Interviewer: The target is RNA polymerase subunit sigma-70 from Mycobacteriales: MPHRDRVATQDERNAAMDRLPLPYSIALRLRTAGIPDNVIAECLGVAPEAVGTLLQLAEAKLAAQVHRDDGR

The starting nanobody, numbered sequentially rather than by an antibody scheme, is: EVQLVESGGGLVQPGGSLTLSCAASGSIRTPLIMAWYRQAPGKKRELVAEIKMPGVTNYMDSVKGRFTISRDNAKNSVYLQMNSLRAEDTAVYYCAALVFTRSGVLGRHWGQGTLVTVSS

Folding the sequences together gives this model.
């Protein structure tokens, strides 16, 4: 059994992503699939200059979800 | 496979209205952009309207104020409400979608088209 000092598995990360609001989860999944940020911005209707901030916020929200799962 | 199925085309008089529908099916995580294109005889296919997942819309100039695009994310469906129809709106209308599949592939898909005829 992995302990809390272990990197979260892909299944744990996918579960945490599913609890995020859709814009955040889809942005992260698109980036993971190798889609460039400018295409992510276009797909989501986000200004190109704001896509980096969106992705940074999405990563922070994902990390918070993973920590809450660890507390279970 | 992603499939797009259109409906709602037909014959209508000038000034009339029609609603086009398109449903996307397959192993879809998210349809990111759904759109309607049209092609009149002898003309190039042109974008009529598009709607992105969060609801941002874009319309060609000649249909602004007359056509409304909307989507139902639960049904992976897109609609085009066409009001104040004119003869120049006569065309085959195609549903299109930029789809992110559950396997992580981003791709554009097209429906078969539905004919709209505006004639007296």

Designer: All structures and outcomes here are computed predictions, not measurements, and real binding may differ.

Interviewer: The first step makes the swaps P54K and L106Y, where the binder's Pro54 touches target Leu44 and its Leu106 touches target Ile35. Does predicted binding get worse or better?

Designer: Worse, most likely. No reliable bound arrangement emerges. A charge or a larger ring may suit these nonpolar spots poorly, but neither swap can be singled out. The start remains the parent sequence.

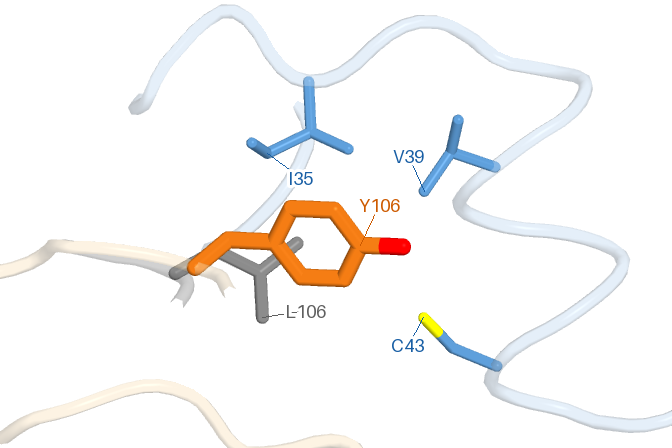
L106Y, with the old side chain gray, the new one orange, and target Ile35, Val39 and Cys43 blue. Only one of the repeated predictions is pictured each time, with dashes for its possible hydrogen bonds; some don't hold up in repeat predictions, and the text doesn't count them.

Interviewer: Next come T30F and P54L. The binder's Thr30 only grazes target Ile26, while Pro54 rests on target Leu44. Is this variant predicted to bind more tightly than the parent sequence?

Designer: Yes, far more tightly, and both swaps carry forward. Phe30 in CDR1 lies against target Ile26 and Arg29. Leu54 in CDR2 meets target Pro23 and Leu44, hydrogen-bonding to the latter backbone to backbone. Nearby, binder Met53 gains a backbone bond with target Cys43. Larger nonpolar side chains probably help, as may replacing proline, which lacks a backbone NH, but the credit is shared.

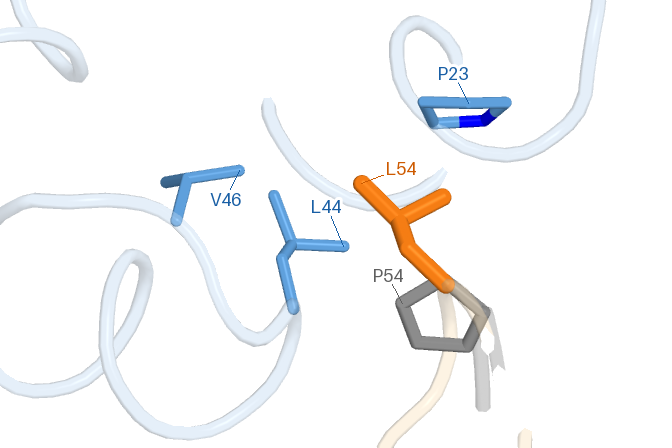
P54L beside target Pro23, Leu44 and Val46.

Interviewer: L32V changes a leucine touching target Leu30 and Cys43, and L54M the one on target Pro23 and Leu44. Does the modelled variant still hold on as well?

Designer: No, it holds on less well. Val32 keeps target Cys43 but loses Leu30, and Met54 keeps its neighbors but loses the backbone bond. Either loss could matter.

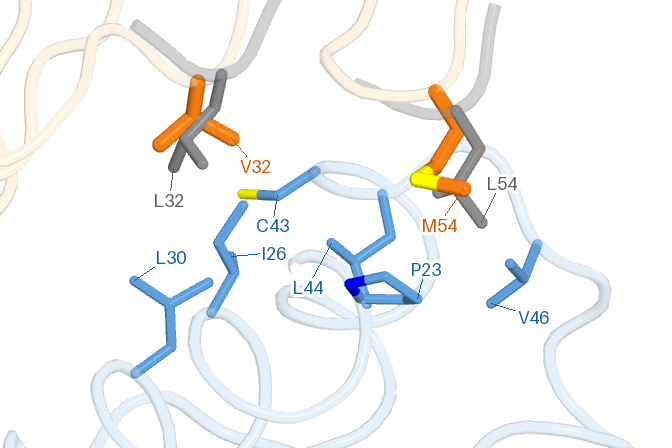
L54M and L32V among target Pro23, Leu30, Cys43 and Leu44.

Interviewer: L54V replaces that same leucine, and F100H changes a CDR3 ring lying on target Arg29, Leu30 and Ala33. Is the prediction worse or better?

Designer: Far worse, most likely, with no dependable placement on the target. Histidine may be too polar for that helical surface, though the shorter valine could contribute.

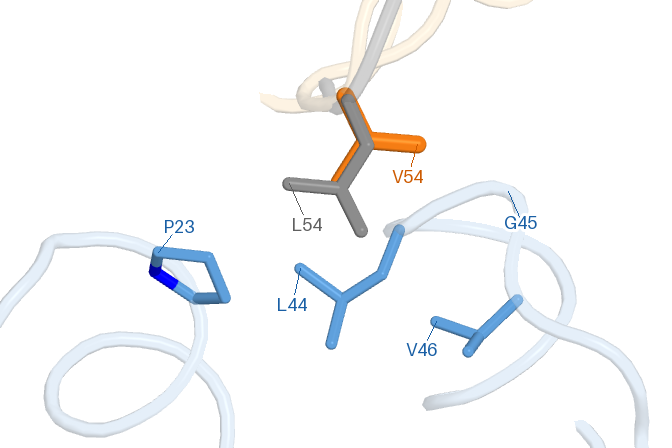
L54V near target Pro23, Leu44, Gly45 and Val46.

Interviewer: K52S removes a lysine that touches target Gly45 and forms a salt bridge with target Glu42. Should we expect tighter binding?

Designer: No, looser binding is predicted. Ser52 hydrogen-bonds to the backbone of target Leu44, which apparently cannot replace the charge pair. Binder Leu54 also loses target Pro23.

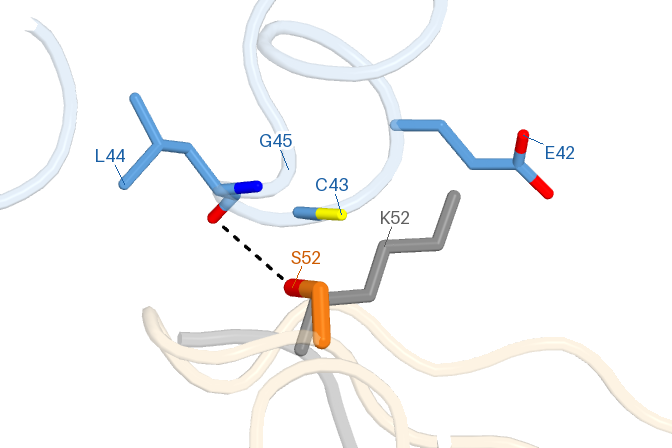
K52S alongside target Glu42, Cys43, Leu44 and Gly45.

Interviewer: F100I alone replaces the ring on target Arg29, Leu30 and Ala33. Is the predicted hold as good as before?

Designer: No, it holds on much less well. Ile100 reaches only target Leu30, suggesting that a broad, flat ring is needed to span this stretch of helix.

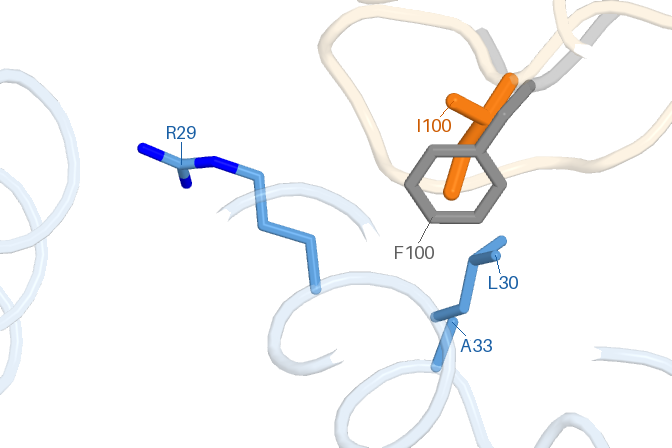
F100I facing target Arg29, Leu30 and Ala33.

Interviewer: K52V and L54I change the lysine paired with target Glu42 and the leucine on target Pro23 and Leu44. Does computed binding get worse or better?

Designer: Worse, most likely. Val52 touches target Glu42 and Cys43 without a salt bridge, and Ile54 adds target Ile26. The binder shifts, and its Phe30 leaves target Ile26 and Arg29 for Leu30. The new contacts seem not to repay the losses.

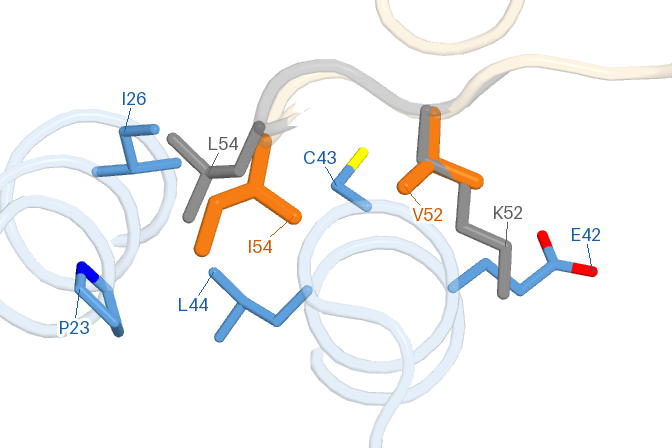
L54I and K52V near target Pro23, Ile26, Glu42 and Leu44, with the old binder laid onto the new pose.

Interviewer: F30Y alters the ring on target Ile26 and Arg29, and G104A a glycine just brushing target Ala33. Does the modelled variant bind more tightly?

Designer: Yes, more tightly, so both join the parent sequence. Tyr30 keeps the ring's contacts and adds a hydrogen bond to target Arg29, while Ala104 still only brushes target Ala33. That bond is a plausible reason, though neither swap is isolated.

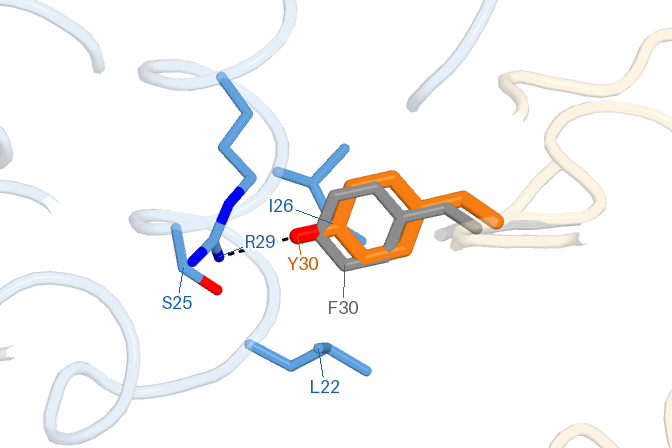
F30Y beside target Leu22, Ser25, Ile26 and Arg29.

Interviewer: L54F enlarges a leucine that now rests only on target Pro23. Is it expected to hold on as well?

Designer: Yes, about as well. Phe54 reaches target Leu22, Pro23, Ile26 and Leu44, yet the wider contact brings no clear gain. Leucine stays.

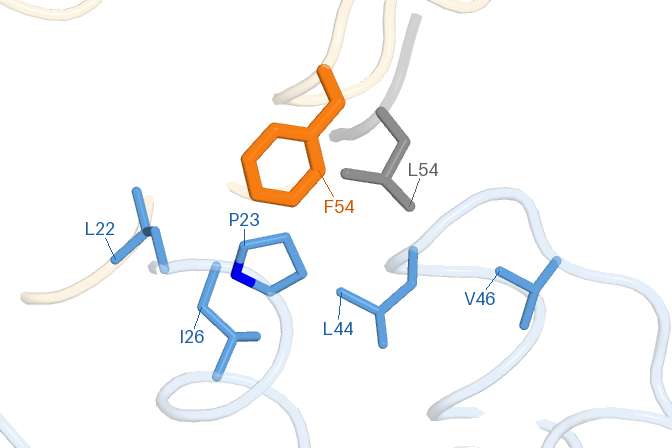
L54F among target Leu22, Pro23, Ile26 and Leu44.

Interviewer: Now L54F, by target Pro23, comes with L32F, where the leucine touches target Ile26, Leu30 and Cys43. Is predicted binding worse or better?

Designer: Far worse, most likely, and the complex is uncertain. Since L54F alone is tolerated, suspicion falls on Phe32, probably too bulky for its niche between the target's helices.

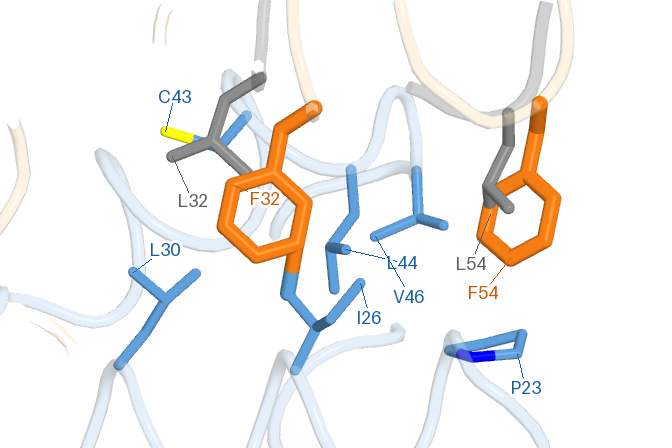
L54F and L32F with target Pro23, Ile26, Leu30, Cys43 and Leu44.

Interviewer: R29E reverses the charge of the binder's Arg29, which lies against the target's own, equally positive Arg29. Is the variant predicted to bind more tightly?

Designer: No, less tightly. Glu29 hardly reaches the target arginine. The longer side chain's packing may be worth more than relief from repulsion.

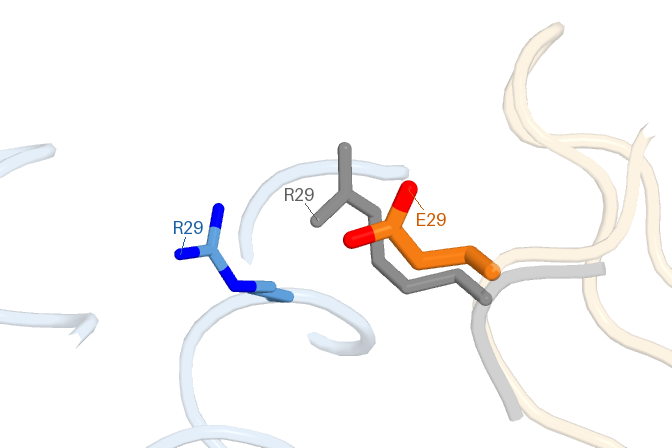
R29E opposite target Arg29.

Interviewer: L32F again replaces the leucine on target Ile26, Leu30 and Cys43, now with A104T, where alanine skims target Ala33. Does the modelled hold stay as good?

Designer: No, it is far weaker, with no convincing fit. Crowding by Phe32 would again explain it, although Thr104 may contribute.

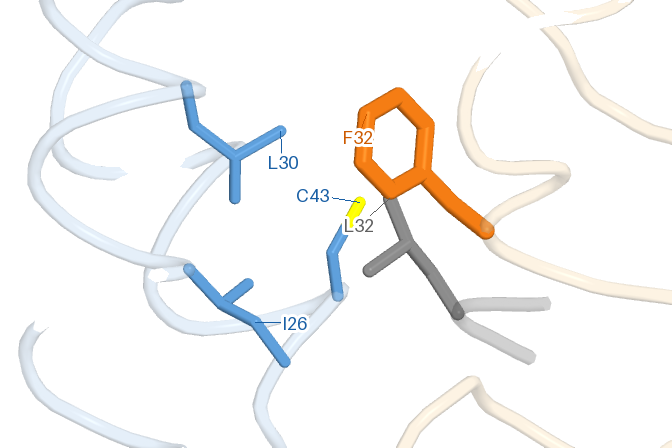
L32F amid target Ile26, Leu30 and Cys43.

Interviewer: What about L32F with F100I, changing that leucine and the ring on target Arg29, Leu30 and Ala33? Is the prediction worse or better?

Designer: Far worse, most likely. The binder cannot be placed with confidence. Both original residues touch target Leu30, so the pair may disrupt the same nonpolar patch.

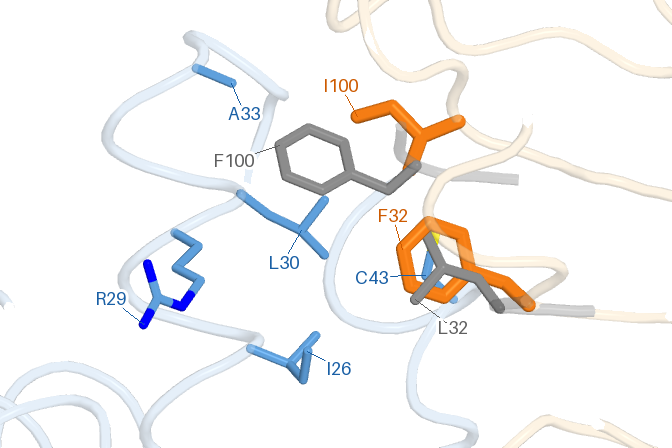
L32F and F100I around target Ile26, Arg29, Leu30, Ala33 and Cys43.

Interviewer: L54Y puts tyrosine in place of the leucine on target Pro23. Is computed binding tighter?

Designer: No, it is looser. Tyr54 touches target Pro23 and Leu44, so the contacts don't explain the drop. Since phenylalanine is tolerated, the hydroxyl may be unwelcome on this oily surface.

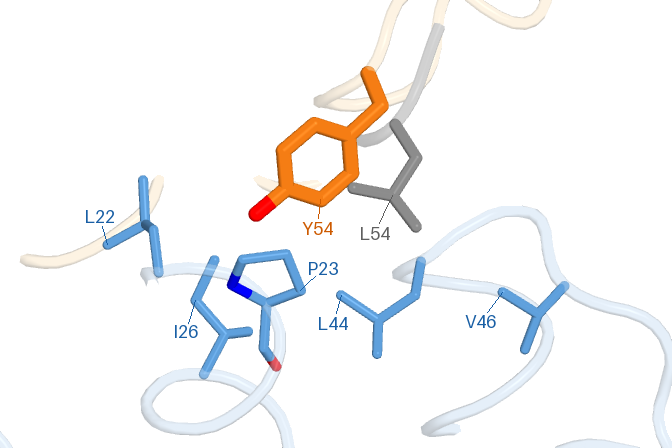
L54Y near target Leu22, Pro23, Ile26 and Leu44.

Interviewer: M53V shortens a methionine touching target Leu22. Is the variant predicted to hold on as well?

Designer: Yes, and even better, so it becomes the parent sequence. Val53 nestles against target Ile26 and Leu44 and makes a backbone hydrogen bond with target Cys43. Binder Tyr30 picks up target Leu22, while binder Ile33 and Lys52 settle against target Glu42. The compact, branched side chain probably lets the loop sit closer.

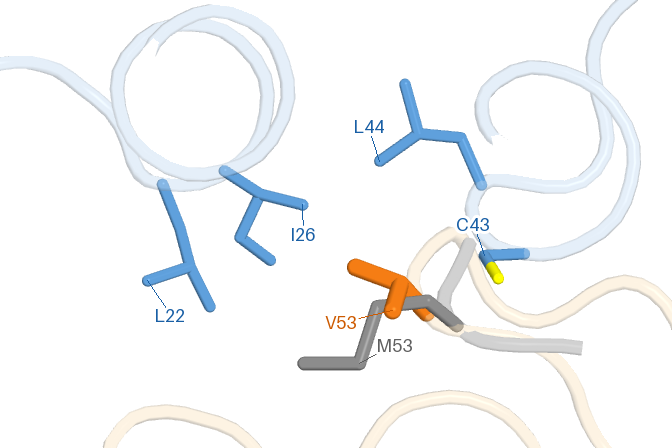
M53V among target Leu22, Ile26, Cys43 and Leu44.

Interviewer: In this background, K52S again removes the lysine on target Glu42 and Gly45. Does predicted binding get worse or better?

Designer: Far worse, most likely, and this time no trustworthy complex appears. That strengthens the inference that the salt bridge anchors CDR2.

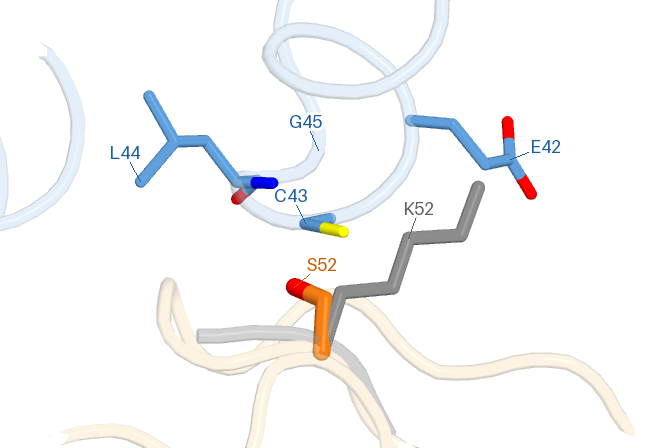
K52S by target Glu42, Cys43, Leu44 and Gly45, with the variant laid onto the earlier design's pose.

Interviewer: L54M changes the leucine on target Pro23 and Leu44, and V56H a valine on target Gly45. Is the variant expected to bind more tightly?

Designer: No, about as tightly, and neither swap is kept. Met54 retains only target Pro23, and His56 still covers target Gly45. Binder positions 53 and 54 lose their backbone bonds, perhaps offset by a new bond from Lys52 to the backbone of target Glu42.

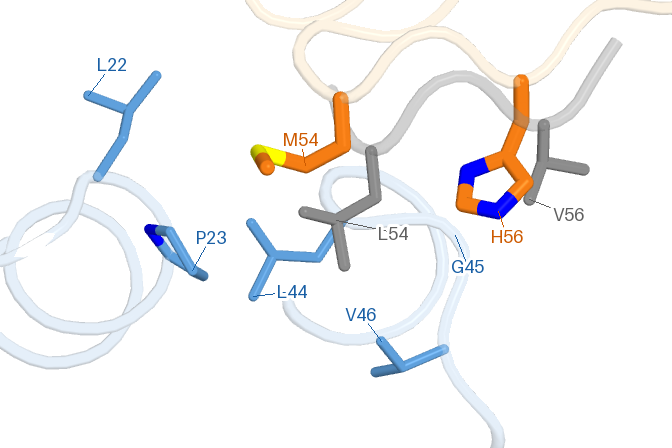
L54M and V56H beside target Pro23, Leu44, Gly45 and Val46.

Interviewer: Which design comes out best overall?

Designer: The one carrying T30Y, M53V, P54L and G104A, predicted to bind far better than the start: EVQLVESGGGLVQPGGSLTLSCAASGSIRYPLIMAWYRQAPGKKRELVAEIKVLGVTNYMDSVKGRFTISRDNAKNSVYLQMNSLRAEDTAVYYCAALVFTRSAVLGRHWGQGTLVTVSS

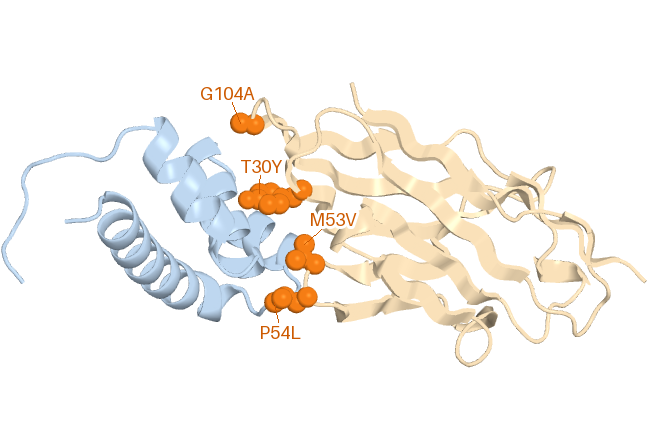
The final complex, with the target pale blue, the binder pale orange, and side chains that differ from the start as orange spheres.

Interviewer: So what does this target want from a binder?

Designer: The predictions favor well-fitted nonpolar side chains over the target's Ile26, Leu30, Cys43 and Leu44, supported by polar contacts. On the binder, that means Phe100 spanning the helix, a medium-sized Leu32, and an aromatic residue at 30, where tyrosine can hydrogen-bond to target Arg29. In CDR2, they favor Lys52 paired with target Glu42, a compact Val53, and leucine or phenylalanine at 54, with the loop's backbone bonding to target Cys43 and Leu44 in the best design.

They disfavor losing the charge at binder position 52, replacing Phe100, or placing glutamate at 29 or tyrosine at 54, and every variant carrying Phe32 fares far worse. Extra contacts or opposite charges alone do not ensure better predicted binding.